The target was the C-terminal, cobalamin-binding subunit of bacterial methylmalonyl-CoA mutase.

Target sequence: MVMKSSRRIPRVLIAKIGLDGHNRGAQVVAYGLRDAGMEVIYTGIRQIAAGVAKTAVEEDVDVIGVSSMVGAHLAVLKRLKRELEALHAADIPVMMGGIIPEEDYDELRELGAGAIFPPGSEVKNIVQYILGVTNGIMDSGSSGNLVRQ

Starting antibody Fv, numbered sequentially along each chain: VH: EVQLQESGPSLVKPSQTLSLTCSVTGDSITKYDWSWIRKFPGNKLEYMGYIGDDGSTNYHPSLKSRISITRDTSKNQYYLQLNSVTTEDTATYYCASASGLVWGAGTTVTVSS VL: DIVLTQSPATLSVTPGDSVSLSCRASQSVEEFFHWYQQKSHESPRLLIKYADESASGIPSRFSGSGSGTDFTLSINSVETEDFGMYFCQQLSVKPSTFGGGTKLEIK

Predicted complex (target, then binder):
């Protein structure tokens, strides 16, 4: 893997849009991604889609992860994609988390969801997705990210 | 099918604590967020607060000093406790999923001497 | 707190009429907005979720539109079972709030 030496550390925005019943799931994901060597921006509660899109552009993030109240996932993604397009940032991948009926997966992907992670998804799978769409490498924190020939 | 049923007293004296139970059947309460909502005489609805699937809570700011929402996952129940009630707390109390998809039948509570 | 203002307070109609109910938010709630019907001595029934999505089992004569601050519930060809109270709710900003209601009654 000679050509991986110069990839940057992914910057990931984790956000909760709308009325959210809990912070714990998003915090666990944020901590897991940080432990994997990523730069994580966690916006906390009381977010609207316009604010998330603005933060994503201002912080120059590589990926947006969003969760929402049960049943809000289609509305959240529709609005977030519209806001990103208005900021000329529609190419930023959006991953969806939370309780999402499987019957809605196709519509979410058609609306532009890059990935869907139901409750209990392993952090390693989320990491793998982010690395795939960003071509980034994880920050090892100990030996550096020198190319191994 | 998820179903919700409120239970508790229909009459509470001023300065006492109102305690209500919501019994949930058809699924585990640990999968969803659960709320208490009340409807005053005159048809005004108030979203009192909710308890999340992880046990965390969020309360209406005007009630924060005297409200408590708790749960018992082994009984599949969650609870409302409202301290120091006055006649202004007379209302029909509903338990509901926090998303508004499922509601209980409601229980009317009168606060009077 | 976000104030939801419903108008009119009362709407008197004959079965078969088509009507529109208005709800206006004091600031944008984007699409995080529900419509409910409540008949006497019943719990609220979700009609429209997230501004324009029909809830399960709701007749097609009910539809929702709007986003941001101005929302409309439309009922095409009101039926006798449609009379009752209608409430709007926002779920964008804590605390969640409800409108004061519109009473739909027989003329």
């Amino acid at each position: 893997m000679v050509m991986k030496s110069s990839r940057r550390i992914p910057r990931v925005l984790i956000a909760k849009i709308g009325l959210d019943g809990h912070n714990r799931g998003a915090q666990v994901v944020a901590y897991g991604l940080r432990d994997a060597g990523m730069e994580v921006i966690y916006t906390g509660i009381r977010q609207i889609a316009a604010g998330v899109a603005k933060t994503a552009v201002e912080e120059d993030v590589d990926v947006i992860g969003v969760s929402s109240m049960v049943g809000a996932h289609l509305a959240v993604l529709k609005r977030l994609k519209r806001e990103l397009e208005a900021l000329h940032a529609a190419d930023i991948p959006v991953m969806m988390g939370g309780i999402i009926p499987e019957e809605d997966y196709d519509e979410l992907r058609e609306l532009g969801a890059g990935a869907i992670f139901p409750p209990g998804s392993e952090v390693k799978n989320i990491v793998q997705y982010i690395l795939g769409v960003t071509n980034g490498i994880m920050d090892s924190g100990s030996s550096g990210n020198l190319v191994r020939q | 099918e998820v179903q919700l049923q409120e239970s508790g007293p229909s009459l509470v004296k001023p300065s006492q604590t109102l305690s209500l139970t919501c019994s949930v059947t058809g699924d585990s309460i640990t999968k969803y967020d659960w709320s208490w909502i009340r409807k005053f005489p005159g048809n005004k609805l108030e979203y009192m607060g909710y308890i999340g699937d992880d046990g965390s809570t969020n309360y209406h700011p005007s009630l924060k000093s005297r409200i408590s929402i708790t749960r018992d996952t082994s009984k599949n129940q969650y609870y409302l406790q409202l301290n120091s009630v006055t006649t202004e707390d007379t209302a029909t109390y509903y338990c509901a999923s926090a998303s508004g998809l499922v509601w209980g039948a409601g229980t009317t509570v009168t606060v009077s001497s | 707190d976000i104030v939801l203002t419903q108008s009119p307070a009362t709407l008197s109609v004959t079965p078969g009429d088509s009507v529109s109910l208005s709800c206006r938010a004091s600031q944008s709630v984007e699409e995080f907005f529900h419509w409910y019907q409540q008949k006497s001595h019943e719990s609220p029934r979700l009609l429209i979720k997230y501004a324009d999505e029909s809830a399960s089992g709701i007749p097609s004569r009910f539809s929702g539109s709007g986003s941001g601050t101005d929302f409309t519930l439309s009922i095409n060809s009101v039926e006798t079972e449609d009379f009752g109270m209608y409430f709007c709710q926002q779920l964008s900003v804590k605390p969640s709030t409800f409108g004061g209601g519109t009473k739909l009654e027989i003329k």

All structures and effects on binding here were computed predictions, not measured results.

## Round 1

Checked in silico, light-chain E30R/F32M looked like a large downgrade in binding. Light-chain Glu30 had rested against target Ile48, Ala49 and Arg79 and hydrogen-bonded to the backbone of Ala49 and Ala50, while Phe32 lay against target Ile17 and Val76. The variant could not be placed reliably. An arginine beside target Arg79 may have been repelled, though losing the aromatic ring could also have mattered. The starting design remained the reference.

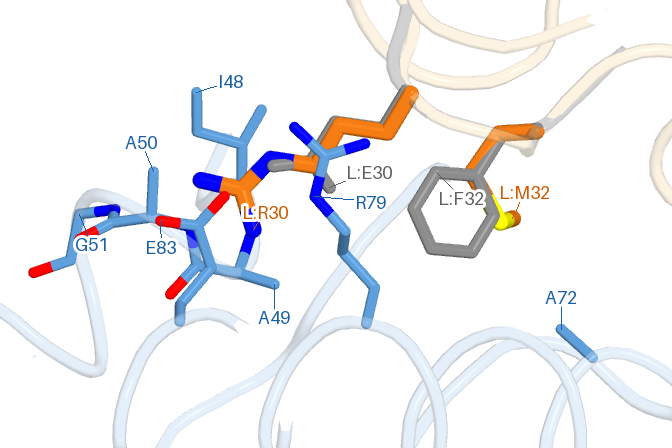
Light-chain E30R/F32M laid onto the earlier pose near target Ile48, Ala49 and Arg79, with old side chains gray, new ones orange and target residues blue. In every panel, a dashed line is a polar contact in that particular model; some don't hold up in repeat predictions, and the text doesn't count them.

## Round 2

The variant with heavy-chain A98F and light-chain E31P showed greatly reduced predicted binding and was dropped. Light-chain Glu31 had formed salt bridges with target Arg79 and Arg82, which proline cannot do. Heavy-chain Ala98 had only grazed target Met69, and phenylalanine may have been too bulky there. No dependable pose emerged to separate these explanations.

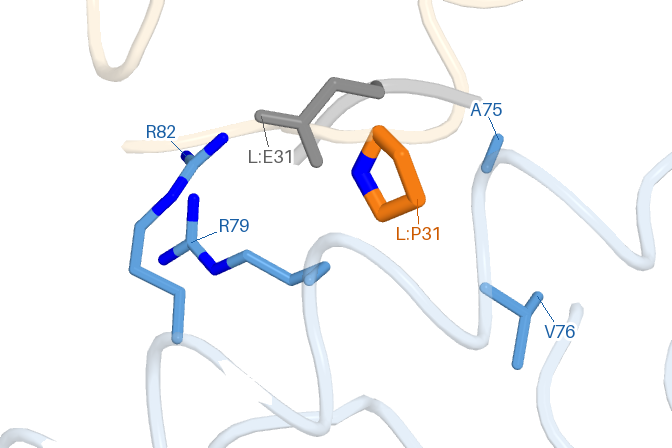
Light-chain E31P near target Arg79 and Arg82.

## Round 3

For heavy-chain A98L with light-chain E30D, the predicted change in binding was negligible. Heavy-chain Leu98 reached target Asp20. The shorter light-chain Asp30 formed a salt bridge with target Arg79 but gave up the backbone hydrogen bonds to Ala49 and Ala50. Gains and losses may have cancelled, and the reference stood.

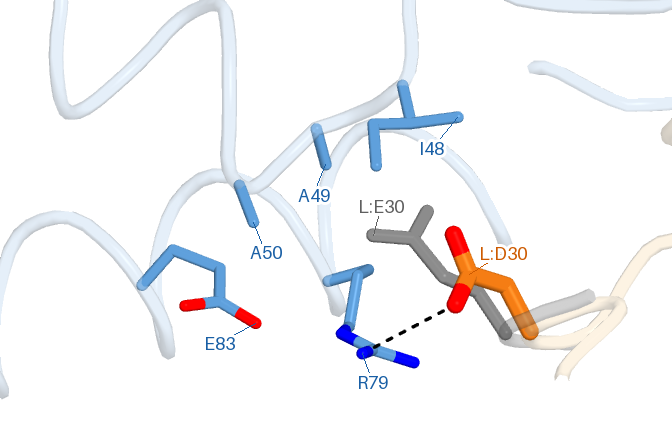
Light-chain E30D near target Ala49, Ala50 and Arg79.

## Round 4

With heavy-chain S99L and light-chain S92Y, the modelled grip was far looser, and neither swap was kept. Heavy-chain Ser99 had sat against target Met69, and light-chain Ser92 had skimmed target Gly18, Leu19 and Ile48. Either larger side chain might have crowded the interface, but the pose was too uncertain to tell.

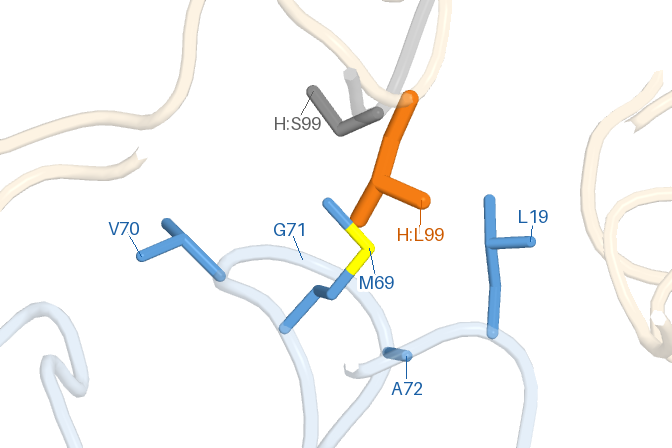
Heavy-chain S99L near target Met69 and Val70.

## Round 5

Heavy-chain D54E/A98L looked like a binding upgrade in silico and became the reference. Heavy-chain Asp54 had lain against target His22 and Arg24; glutamate, one carbon longer, formed a salt bridge with Arg24. Heavy-chain Leu98 filled space against target Leu19, Asp20 and Met69.

Elsewhere, heavy-chain Tyr50 gained a hydrogen bond to target Arg46 and the Lys31 backbone gained one to His22, while light-chain Leu91 lost its backbone bond to target Leu19. Because A98L had also appeared in the neutral round 3, its partner swap seemed to matter, although neither was tested alone.

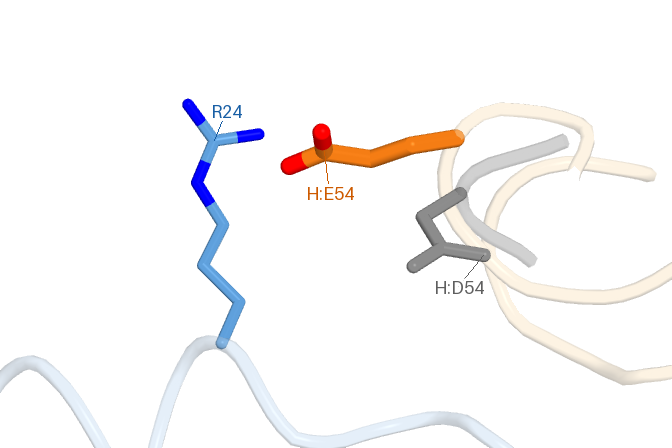
Heavy-chain D54E beside target Arg24, with the old binder laid onto the new pose.

## Round 6

The light-chain S92I/V93Q variant showed improved predicted binding and became the reference. Light-chain Ile92 settled against target Ile48, which serine had only brushed, making a hydrophobic pairing that plausibly helped. Light-chain Gln93 stayed as marginal to target Leu19 as valine had been, so the contacts suggested no role for it. The heavy-chain Lys31 backbone bond to target His22 disappeared.

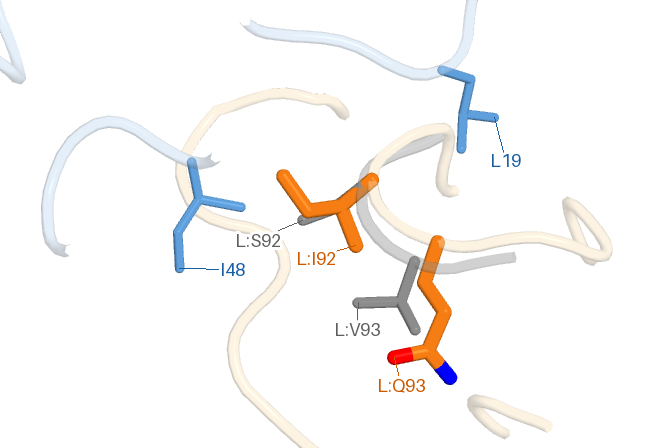
Light-chain S92I/V93Q near target Leu19 and Ile48.

## Round 7

The computed effect of heavy-chain G52L with light-chain S28R was a steep fall in binding, so the reference stayed. Heavy-chain Gly52 had been just within reach of target His22, and light-chain Ser28 of target Arg79. No trustworthy pose remained. Leucine may not have fitted where glycine did, or the added positive charge may have opposed Arg79.

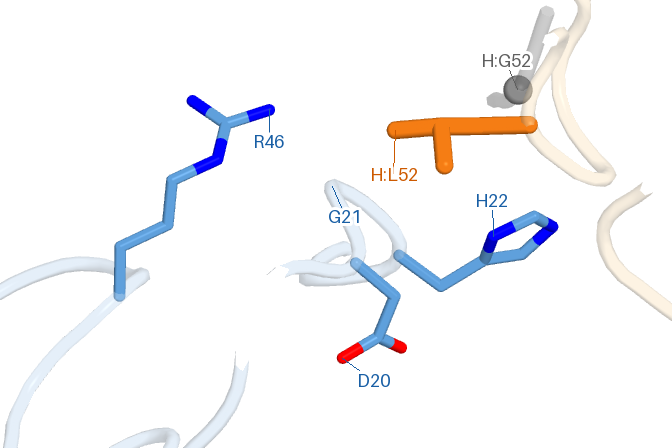
Heavy-chain G52L laid onto the earlier pose near target Gly21 and His22.

## Round 8

Heavy-chain K31S with light-chain Y50L had a much weaker predicted hold and was discarded. Light-chain Tyr50 had hydrogen-bonded to the backbone of target Val70 and covered Gly71, Ala72 and Ala75. Leucine offers neither the hydroxyl nor the flat ring. Since heavy-chain Lys31 had scarcely met target His22, the tyrosine seemed the likelier loss, though the variant's placement was unresolved.

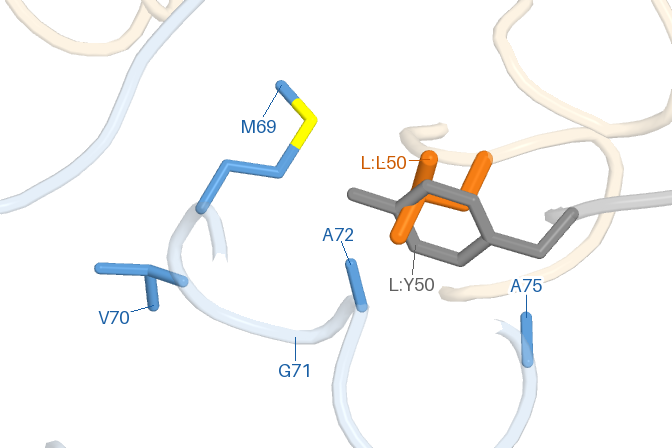
Light-chain Y50L near target Val70, Gly71 and Ala72.

## Round 9

In the model, light-chain E30Q/S96N looked like a major downgrade, with no convincing pose, and was not kept. Glutamine preserves the size of light-chain Glu30 but removes a charge that probably suited the backbone NH groups of target Ala49 and Ala50, and nearby Arg79. Light-chain Ser96 had only edged target Leu19, but its replacement could also have contributed.

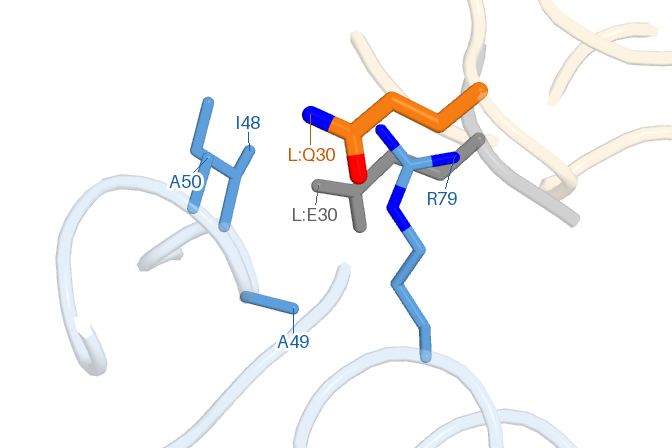
Light-chain E30Q near target Ala49, Ala50 and Arg79.

## Round 10

The light-chain F32I/Y50D variant showed sharply reduced predicted binding, leaving the reference unchanged. In the reference, light-chain Phe32 nestled among target Ile17, Gly18, Met69, Ala72 and Val76, with light-chain Tyr50 over Gly71, Ala72 and Ala75. Removing both rings probably left this largely nonpolar patch poorly covered, and no reliable arrangement was found.

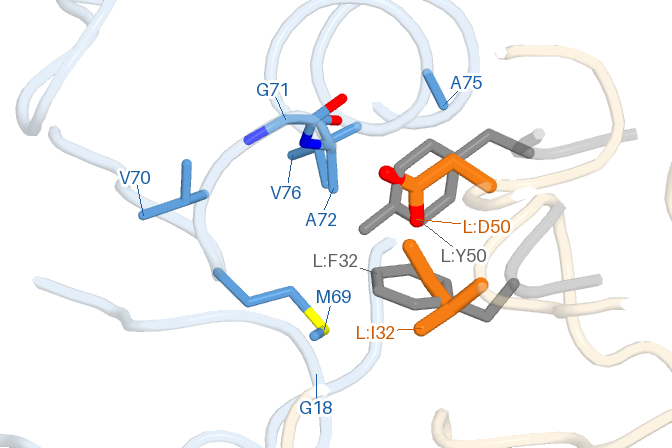
Light-chain F32I/Y50D near target Met69, Gly71, Ala72 and Val76.

## Round 11

The expected change for heavy-chain L98I/S99R was a large decrease in binding, and the pair was rejected. Heavy-chain Leu98 had fitted against target Leu19, Asp20 and Met69, with Ser99 lightly touching target Met69 and Val70. Isoleucine branches closer to the backbone, and arginine puts a long, charged side chain by a greasy surface. Either could explain why the model settled on no clear pose.

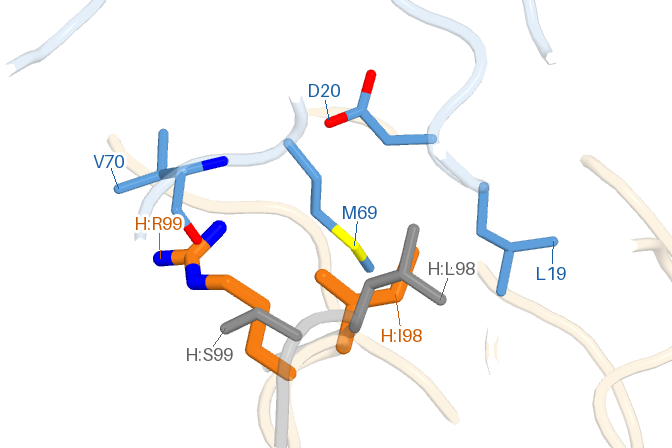
Heavy-chain L98I/S99R near target Leu19, Asp20, Met69 and Val70.

## Round 12

With heavy-chain Y50G and light-chain F32N, the predicted grip was much looser, so the reference held. Heavy-chain Tyr50 had hydrogen-bonded to target Arg46 and the Leu19 backbone, and light-chain Phe32 had occupied the patch around target Ile17 and Val76. Neither smaller replacement kept a stable contact, and heavy-chain Leu101 left target Val70. A new bond from heavy-chain Asp53 to the target Asn23 backbone apparently could not compensate.

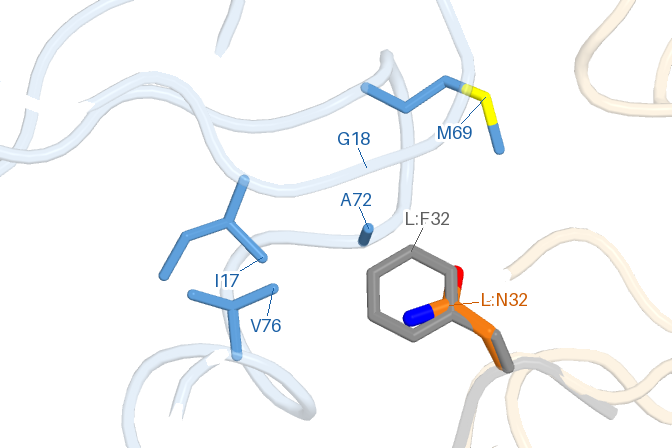
Light-chain F32N near target Ile17, Met69 and Val76.

## Round 13

Light-chain E30T/S96P looked like a severe downgrade in silico and was set aside. Threonine lacks the reach and charge that light-chain Glu30 had brought to target Ala49, Ala50 and Arg79. Proline at light-chain position 96, near target Leu19, might also have distorted its loop. The pose was too doubtful to show either effect.

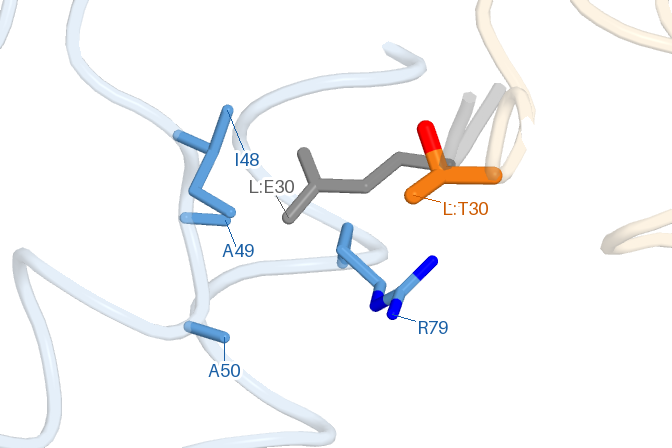
Light-chain E30T near target Ala49, Ala50 and Arg79.

## Round 14

The variant with heavy-chain K31L and light-chain E30V showed far poorer predicted binding, had no credible pose and was dropped. Heavy-chain Lys31 had been peripheral to target His22, whereas light-chain Glu30 had made hydrogen bonds to the target backbone that a valine side chain cannot. Every non-acidic replacement of Glu30 so far had fared badly, though always alongside another swap.

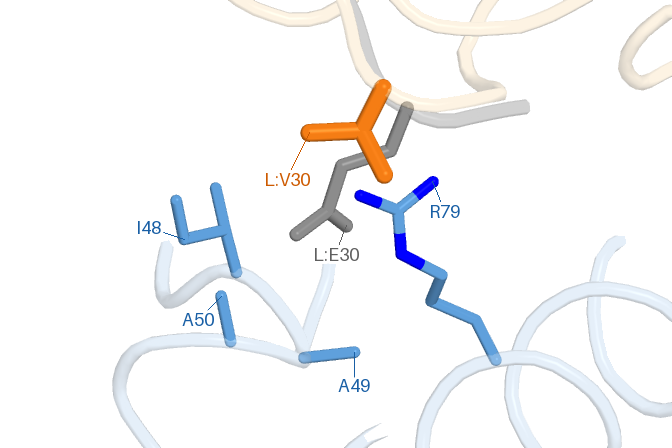
Light-chain E30V laid onto the earlier pose near target Ala49, Ala50 and Arg79.

## Round 15

For heavy-chain N58D with light-chain K94L, the predicted change in binding was an increase, and the variant became the reference. Light-chain Lys94 had held a positive charge close to target Arg46. Leucine removed that likely repulsion and lay against both Leu19 and Arg46. Heavy-chain Asp58 made no lasting contact, though its charge may have suited Arg46 from a distance. Heavy-chain Asp53 gained a hydrogen bond to the target Asn23 backbone, while heavy-chain Tyr50 lost its bond to Leu19.

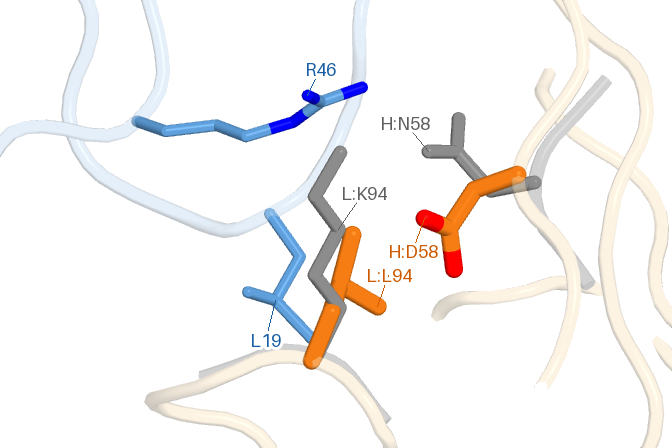
Light-chain K94L and heavy-chain N58D near target Leu19 and Arg46.

## Round 16

With heavy-chain Y50H and light-chain S96T, the modelled grip was about as tight as before, and the reference stayed. Heavy-chain His50 only grazed target Arg46, giving up tyrosine's hydrogen bond and packing, while light-chain Thr96 just reached target Leu19. The tyrosine's bond therefore seemed dispensable in this setting.

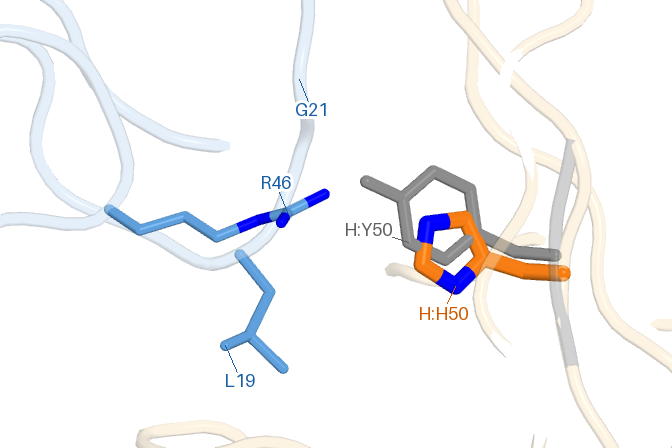
Heavy-chain Y50H near target Leu19 and Arg46.

## Round 17

Checked computationally, heavy-chain G52D with light-chain Y50W looked like a large downgrade and was not kept. Light-chain Trp50 covered target Val70, Gly71, Ala72 and Ala75, bonding to the Gly71 backbone instead of Val70. Heavy-chain Asp52 made no consistent contact. Heavy-chain Glu54 gained packing against target Arg24, but heavy-chain Thr30, Asp53 and Leu101 lost their links to target His22, Asn23 and Val70, respectively. Either swap may have shifted the heavy chain enough to outweigh the larger ring's coverage.

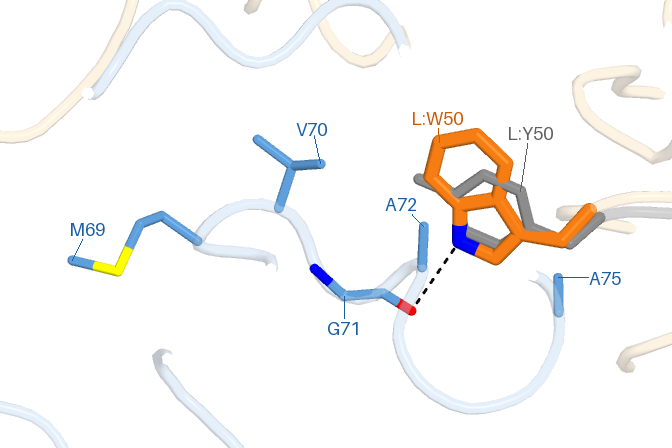
Light-chain Y50W near target Val70, Gly71, Ala72 and Ala75.

## What the predictions favored

The best design came from round 15 and carried heavy-chain D54E/N58D/A98L and light-chain S92I/V93Q/K94L. It was predicted to bind far better than the start, with a confidently modelled interface.

Final sequence: VH: EVQLQESGPSLVKPSQTLSLTCSVTGDSITKYDWSWIRKFPGNKLEYMGYIGDEGSTDYHPSLKSRISITRDTSKNQYYLQLNSVTTEDTATYYCASLSGLVWGAGTTVTVSS VL: DIVLTQSPATLSVTPGDSVSLSCRASQSVEEFFHWYQQKSHESPRLLIKYADESASGIPSRFSGSGSGTDFTLSINSVETEDFGMYFCQQLIQLPSTFGGGTKLEIK

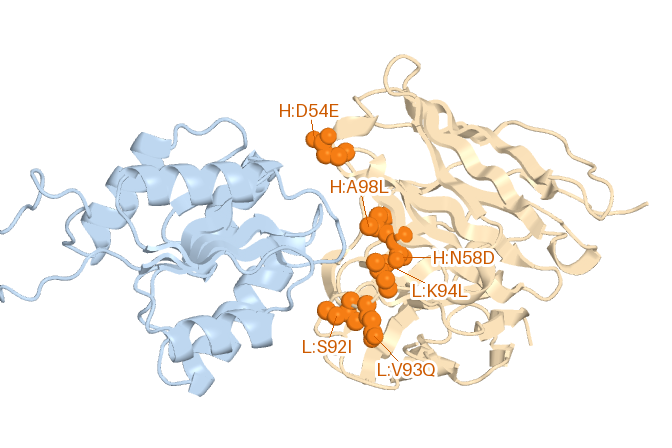
The whole final complex, with the target pale blue, the binder pale orange and side chains that differ from the start as orange spheres.

Because swaps always came in pairs, preferences at single positions remained inferences. The predictions favored acidic residues at light-chain positions 30 and 31, facing target Arg79 and Arg82, with Glu30 also reaching the Ala49 and Ala50 backbone. They favored keeping light-chain Phe32 and Tyr50 on the nonpolar surface formed by target Ile17 and Val70 to Val76.

Medium-sized hydrophobic side chains suited the rim around target Leu19 and Ile48: heavy-chain Leu98 and light-chain Ile92 and Leu94. Heavy-chain Asp33 and Asp53, never varied, supplied hydrogen bonds to the target's Gly21 to Asn23 loop. Heavy-chain Glu54 arrived with a gain, but its salt bridge to target Arg24 was absent from the final interface.

The predictions argued against positive charge near target Arg46 or Arg79, against removing the light-chain acids or aromatic rings, and against enlarging heavy-chain Gly52 or Ser99.